Engineer: What is the target, and where does the binder sit?

Analyst: It is L-idonate 5-dehydrogenase from Enterobacterales, possibly just one domain. Our nanobody is modelled against a cysteine-rich loop and helix, plus neighbouring patches. Structures and verdicts here are all computed, with no affinity measured.

Engineer: The target sequence is: MSNQQKITCKACFAFGEKDVRVAQRELEYSDREVLIKVECGGICGSDIHYYQHGRAGMSVLKHPMVVGHEFVGVVTKAPTGSALRVGQRVAVNPSQPCNACEYCLSGQQNLCSSMRFMGSAQFNPHVNGGFSEYVTATETQCIPYDTVSPR

The starting nanobody is: QVQLQESGGGLVQAGDSLRLSCTTSGSPLSDLNAGWFRQAPGEEREFGASISDYGKTYYADSVKGRFTISRDNAKNTVYLQMNSLKAEDTAVYYCAARDAYPTYSRRPTTYWGQGTQVTVSS

The two are predicted to dock like this:
């Protein structure tokens, strides 16, 4: 049984059409997850559509959701034995295969029947995105980069 | 290293029930998603049922309503209750598992048991 922890932070929520605001959130995470302090993110067309229309295609906001799926940050906590180190910069893959369906168990995660995506209202409850002071992700969602950043 | 050991296979009559067990070692079952696949002679391995670390279940259409997958994390065991067995259920049944929380140090891979034979005679 995993140990759960909580952190309070600010995040950018879409509350509905033309209603995007920074608000506080509670982020629950287990000792199996990587905690990331988000440094920056990119705005994509779907983020704009959630603002403009309260939806992105068929994915309609049914409750507030943190937006954003293109973001990078710094590892602040990692699971015991992780290859990731505190202070390491990572880009976060927003795709989250379920790892339990027939395709995932047979090693074909690209065909996952329940693929989740950060910052998407496709599922209910929605999957919160990366425009937050902190996010959590699995280790393999975190892609280390060591290139010296401009600046 | 995760290891899986199936048990409970055997010869039964059509209409009977049978319960398969898959015991995990090397990692707690609570860290795993697990399921059952089966392979009849001369056929490709096909999906039967699976269960996530948080209890969500998946079933192939051919077994839905007849088979029930469950898990007991305290015993590190996944069960497949097979009811109303038919001749076409005859196969080797393989337990499969995958890390629910994959890491870079453990490459994402599916762990397979050795299989247990289920034979349903008419």
């Amino acid at each position: 049984m995993s140990n759960q922890q909580k952190i309070t932070c600010k995040a950018c929520f879409a509350f509905g059409e033309k209603d995007v605001r920074v608000a506080q959130r509670e982020l629950e995470y287990s000792d199996r997850e990587v905690l990331i302090k988000v440094e920056c993110g990119g705005i994509c067309g779907s983020d704009i559509h959630y603002y403009q229309h309260g939806r992105a295609g068929m994915s309609v906001l049914k409750h507030p959701m943190v937006v954003g799926h293109e973001f990078v940050g710094v590892v602040t906590k990692a699971p015991t034995g992780s290859a990731l180190r505190v202070g390491q910069r990572v880009a976060v893959n927003p795709s989250q295969p379920c790892n339990a369906c027939e395709y995932c168990l047979s090693g074909q995660q690209n065909l996952c029947s329940s693929m989740r995506f950060m910052g998407s209202a496709q599922f209910n409850p929605h999957v919160n995105g990366g425009f937050s002071e902190y996010v959590t992700a699995t280790e393999t969602q975190c892609i280390p980069y060591d290139t010296v950043s401009p600046r | 290293q995760v290891q899986l050991q199936e048990s409970g296979g055997g010869l039964v009559q059509a209409g009977d029930s049978l319960r398969l067990s898959c015991t995990t070692s090397g990692s707690p079952l609570s860290d795993l998603n697990a399921g059952w696949f089966r392979q009849a002679p001369g056929e490709e391995r096909e999906f039967g049922a699976s269960i996530s670390d948080y209890g969500k279940t998946y079933y192939a259409d051919s077994v839905k309503g007849r088979f029930t997958i469950s898990r007991d994390n305290a015993k590190n065991t996944v069960y497949l209750q097979m009811n109303s067995l038919k001749a076409e259920d005859t196969a080797v049944y393989y337990c499969a598992a995958r890390d629910a929380y994959p890491t870079y140090s453990r490459r994402p891979t599916t762990y397979w048991g050795q299989g247990t034979q289920v034979t349903v005679s008419s």

Numbering runs sequentially along each chain. What happens with binder substitutions D31M, R98W and Y104N?

Analyst: Asp31 forms a salt bridge with target Arg32, Arg98 hydrogen-bonds to target Cys104's backbone, and Tyr104 lies against target Glu139, Thr140 and Pro144. This candidate underperforms in silico. The pose shifts, Met31 and Trp98 find packing, and Asn104 only grazes target Thr140. Lost polar contacts may be responsible.

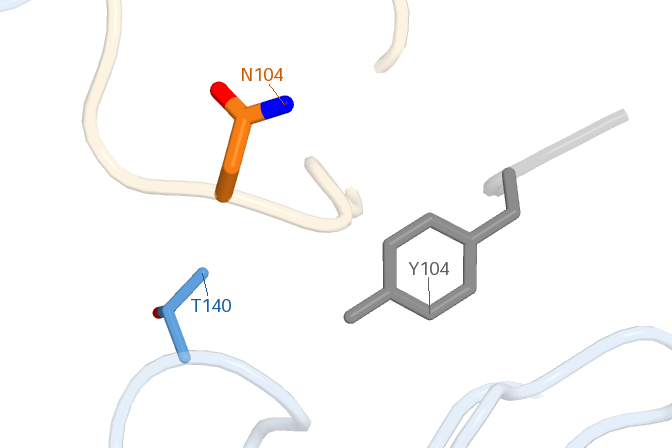
Y104N near target Thr140, with the old binder overlaid on the new pose, the old side chain gray, the new orange and target residues blue. Only one of the repeated predictions is pictured each time, with dashes for its possible hydrogen bonds; a bond that most other predictions lack is treated as absent in the text.

Engineer: What about S50R, Y101F and Y104T?

Analyst: Ser50 hydrogen-bonds to target Ala100's backbone, Tyr101 rests on target Arg32, and Tyr104 on target Glu139. Predicted affinity decreases sharply, and no reliable pose emerges. Arginine may be too bulky for Ser50's place, though nothing isolates it.

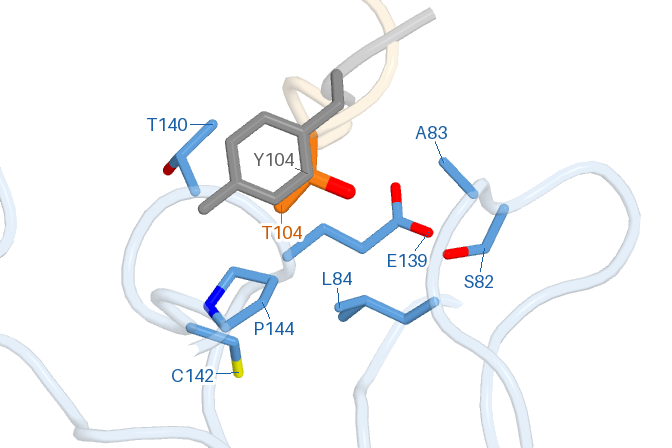
Y104T with target Glu139, Thr140 and Pro144.

Engineer: And Y58F, R98K and T103R?

Analyst: Tyr58 covers target Ala100 and Cys101, Arg98 touches target Cys104 and Leu105, and Thr103 meets target Glu139. The candidate is superior by the score and becomes the current lead. Phe58 keeps the packing and Lys98 the backbone bond. Arg103 gains a salt bridge to target Glu139 and a bond to target Thr80's backbone. Its reach and charge plausibly help, but the credit is shared.

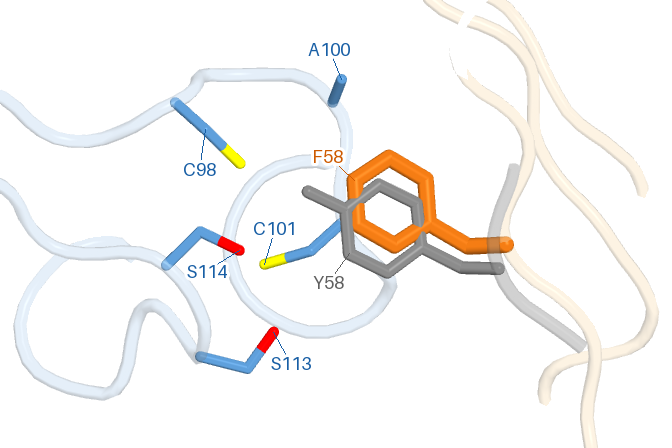
Y58F beside target Ala100 and Cys101.

Engineer: How do S52N, F58M and R103G fare?

Analyst: Ser52 brushes target Ala100, Phe58 covers target Ala100 and Cys101, and Arg103 links target Thr80 and Glu139. The combination is expected to hurt. Asn52 and Met58 keep similar contacts, but glycine surrenders the arginine's bonds, the likeliest cost.

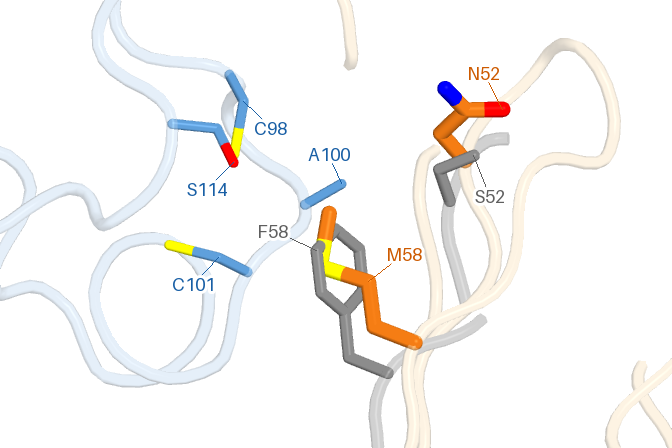
F58M and S52N near target Ala100 and Cys101.

Engineer: What of G35E, Y104P and T110R?

Analyst: Gly35 sits just by target Leu105, Thr110 bonds to that leucine's backbone, and Tyr104's backbone bonds to target Glu139. The candidate is far inferior by the score, with no dependable pose. Long charged residues could crowd the leucine, and proline lacks a backbone hydrogen to donate.

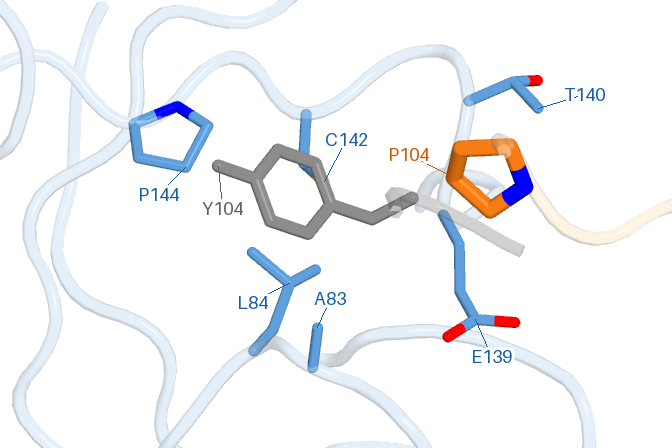
Y104P near target Leu84, Glu139 and Pro144.

Engineer: Suppose we make N33R, Y101I and P102L?

Analyst: Asn33 hydrogen-bonds to target Asn99's backbone, Tyr101 leans on target Arg32, and Pro102 on target Thr140. This underperforms badly in silico and has no trustworthy placement. Losing the asparagine's fit or the proline's rigidity might explain it.

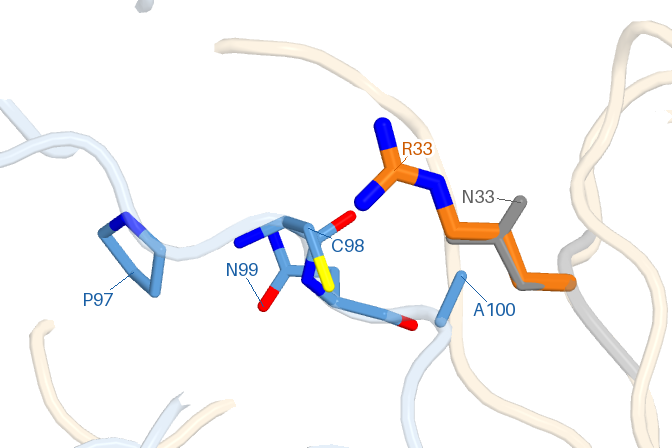
N33R by target Cys98, Asn99 and Ala100, with the variant overlaid on the earlier pose.

Engineer: And K56E alone?

Analyst: Lys56, in CDR2, has no consistent partner in the current lead. Predicted affinity decreases. Glu56 gains a hydrogen bond to target Ser114 and a salt bridge to target Arg116, so the contacts don't explain the loss.

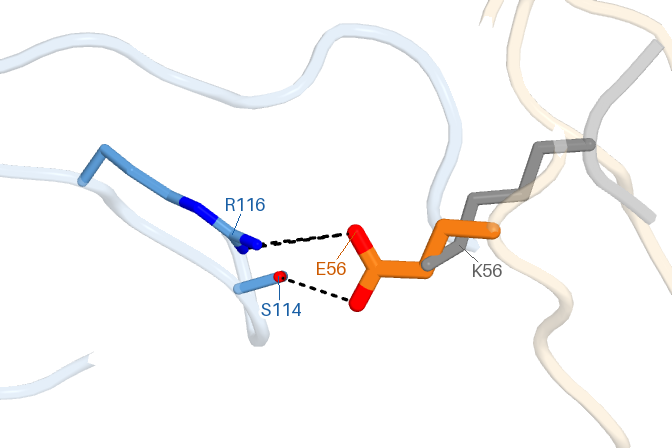
K56E with target Ser114 and Arg116.

Engineer: What do Y101M, Y104T and P108G do?

Analyst: Tyr101 touches target Arg32, Tyr104 spans target Leu84, Glu139 and Pro144, and Pro108 skims target Gln109. The candidate outperforms the current lead in silico and replaces it. Met101 reaches target Arg32 and Glu33, Thr104 keeps the backbone bond to target Glu139, and Gly108 makes little contact. Binder Ala100 gains a backbone bond to target Asn99, so CDR3 may settle better. Y104T's earlier poor showing probably reflects the accompanying substitutions.

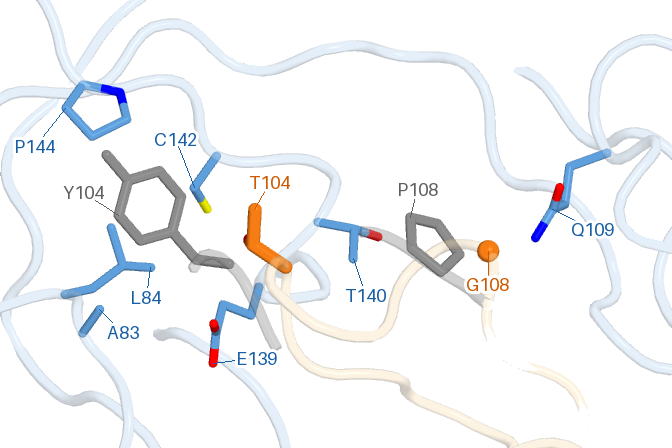
Y104T and P108G with target Gln109, Glu139 and Thr140.

Engineer: What about A100S?

Analyst: Binder Ala100 holds target Asn99 through its backbone. Predicted affinity increases, and the current lead takes on this substitution. Serine keeps that bond and adds one to target Arg32, which also gains a salt bridge from binder Asp99. A hydroxyl seems to suit the arginine's hydrogen-bond donors.

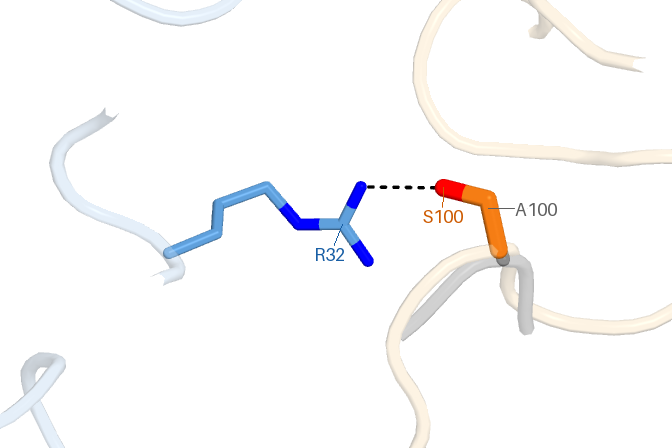
A100S beside target Arg32.

Engineer: How about S30R, G35K and M101L?

Analyst: Ser30 and Gly35 lightly touch target Met1 and Leu105, respectively, while Met101 lies along target Arg32 and Glu33. These are expected to hurt greatly, and no convincing pose appears. Lysine may not fit at 35, or added positive charge may repel target Arg32.

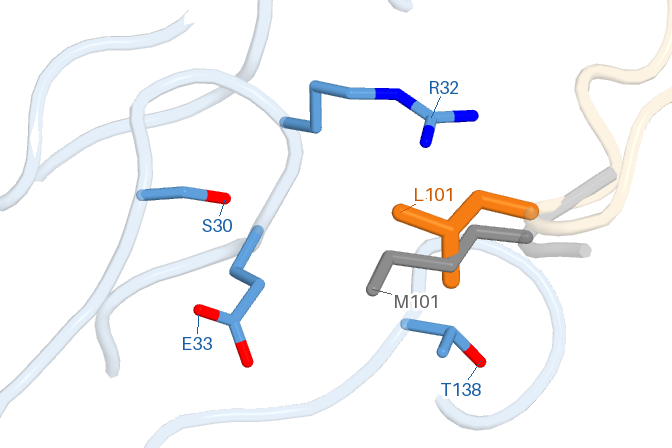
M101L near target Arg32 and Glu33.

Engineer: And N33F, F58Y and R103T?

Analyst: Asn33 bonds to the backbone of target Cys98 and Asn99, Phe58 covers target Ala100 and Cys101, and Arg103 bonds to the backbone of target Thr80 and Gly81. By the score, this is much inferior. Phe33 packs more widely and Tyr58 bonds to target Ser114, but Thr103 reaches only target Pro79. The added contacts apparently cannot replace the backbone bonds lost at 33 and 103.

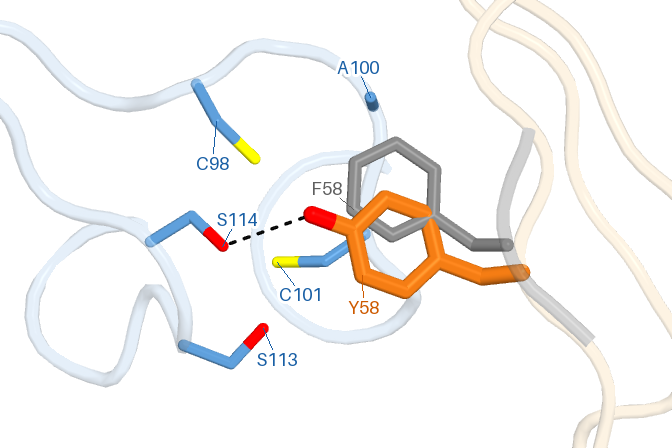
F58Y with target Ala100, Cys101 and Ser114.

Engineer: What follows from D31I, S50A and R107A?

Analyst: Asp31 pairs with target Arg32, Ser50 bonds to target Ala100, and Arg107 touches target Gln109 and Thr140. Predicted affinity is essentially unchanged, so the current lead stays. The bonds at 31 and 50 vanish, but Ile31 still contacts target Arg32 and Ala107 keeps a backbone bond to target Gln109. A new backbone bond from Met101 to target Arg32 may compensate.

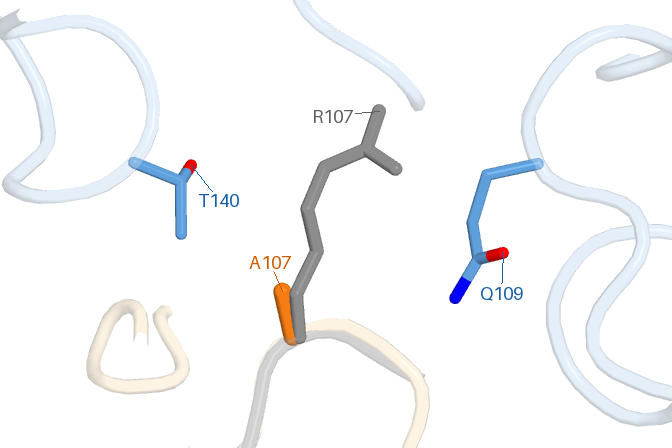
R107A near target Gln109 and Thr140.

Engineer: And S100T?

Analyst: Ser100 bonds to target Arg32 and Asn99. The candidate ties in silico and is not adopted. Threonine preserves both bonds, suggesting that the hydroxyl matters and an extra methyl is tolerated.

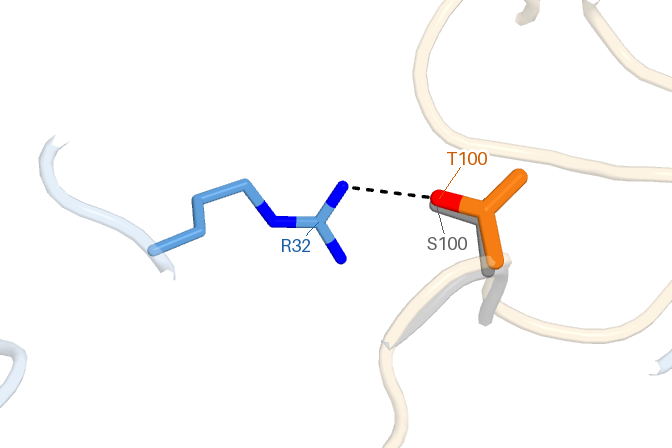
S100T beside target Arg32.

Engineer: What about D31Q, G35S and P102D?

Analyst: Asp31 pairs with target Arg32, Gly35 borders target Leu105, and Pro102 now rests on target Asn99. Predicted affinity decreases steeply. Gln31 loses the salt bridge and Ser35 adds no contact. Asp102 bonds to target Gln109, but binder Arg103 and Thr104 lose contacts with target Glu139. Since D31I was tolerated in another combination, I suspect a disturbed CDR3 or crowding at 35.

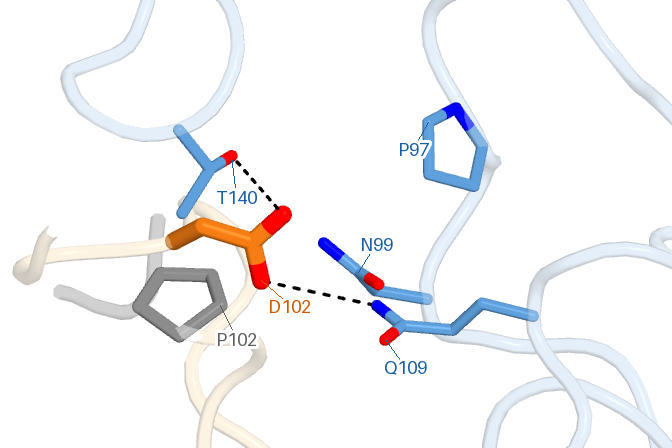
P102D among target Asn99, Gln109 and Thr140.

Engineer: And S52N by itself?

Analyst: Ser52 only brushes target Ala100. The candidate is about level by the score and is not kept. Asparagine is equally peripheral, which points to F58M or R103G as the earlier problem.

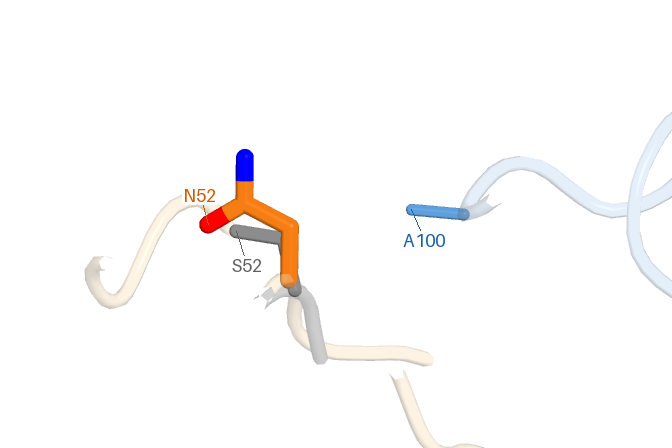
S52N near target Ala100.

Engineer: Which design is best overall?

Analyst: The current lead, with Y58F, R98K, A100S, Y101M, T103R, Y104T and P108G. It far outperforms the start in silico, and its predicted interface is confident.

Its sequence is: QVQLQESGGGLVQAGDSLRLSCTTSGSPLSDLNAGWFRQAPGEEREFGASISDYGKTFYADSVKGRFTISRDNAKNTVYLQMNSLKAEDTAVYYCAAKDSMPRTSRRGTTYWGQGTQVTVSS

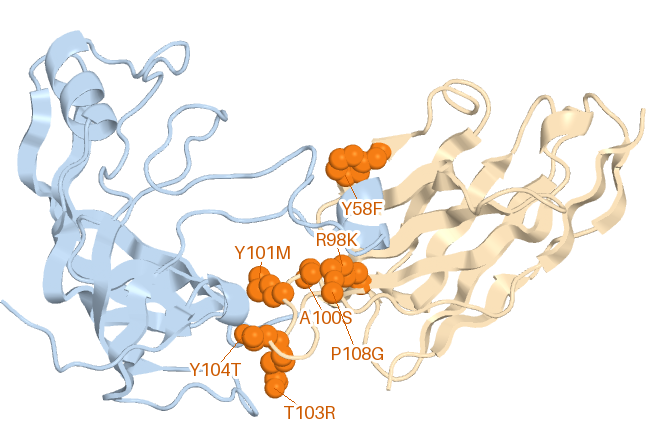
The whole final complex, with the target pale blue, the binder pale orange and substituted side chains as orange spheres.

Engineer: What does this target want from a binder?

Analyst: The predictions favor hydrogen bonds to its exposed backbone, from binder Asn33 to target Cys98 and Asn99, Arg103 to target Thr80 and Gly81, and Thr110 to target Leu105. Around target Arg32, they favor a small hydroxyl residue at binder position 100, the clearest isolated gain, flanked by Asp99 and Met101. Binder Phe58 supplies nonpolar cover for target Ala100 and Cys101, Phe37 and Lys98 pack against target Leu105, and Thr104 holds target Glu139.

They disfavor glutamate at binder position 56. Replacing Asn33, Gly35 or Pro102, or shortening Arg103, also looks risky, although that evidence comes only from combined substitutions.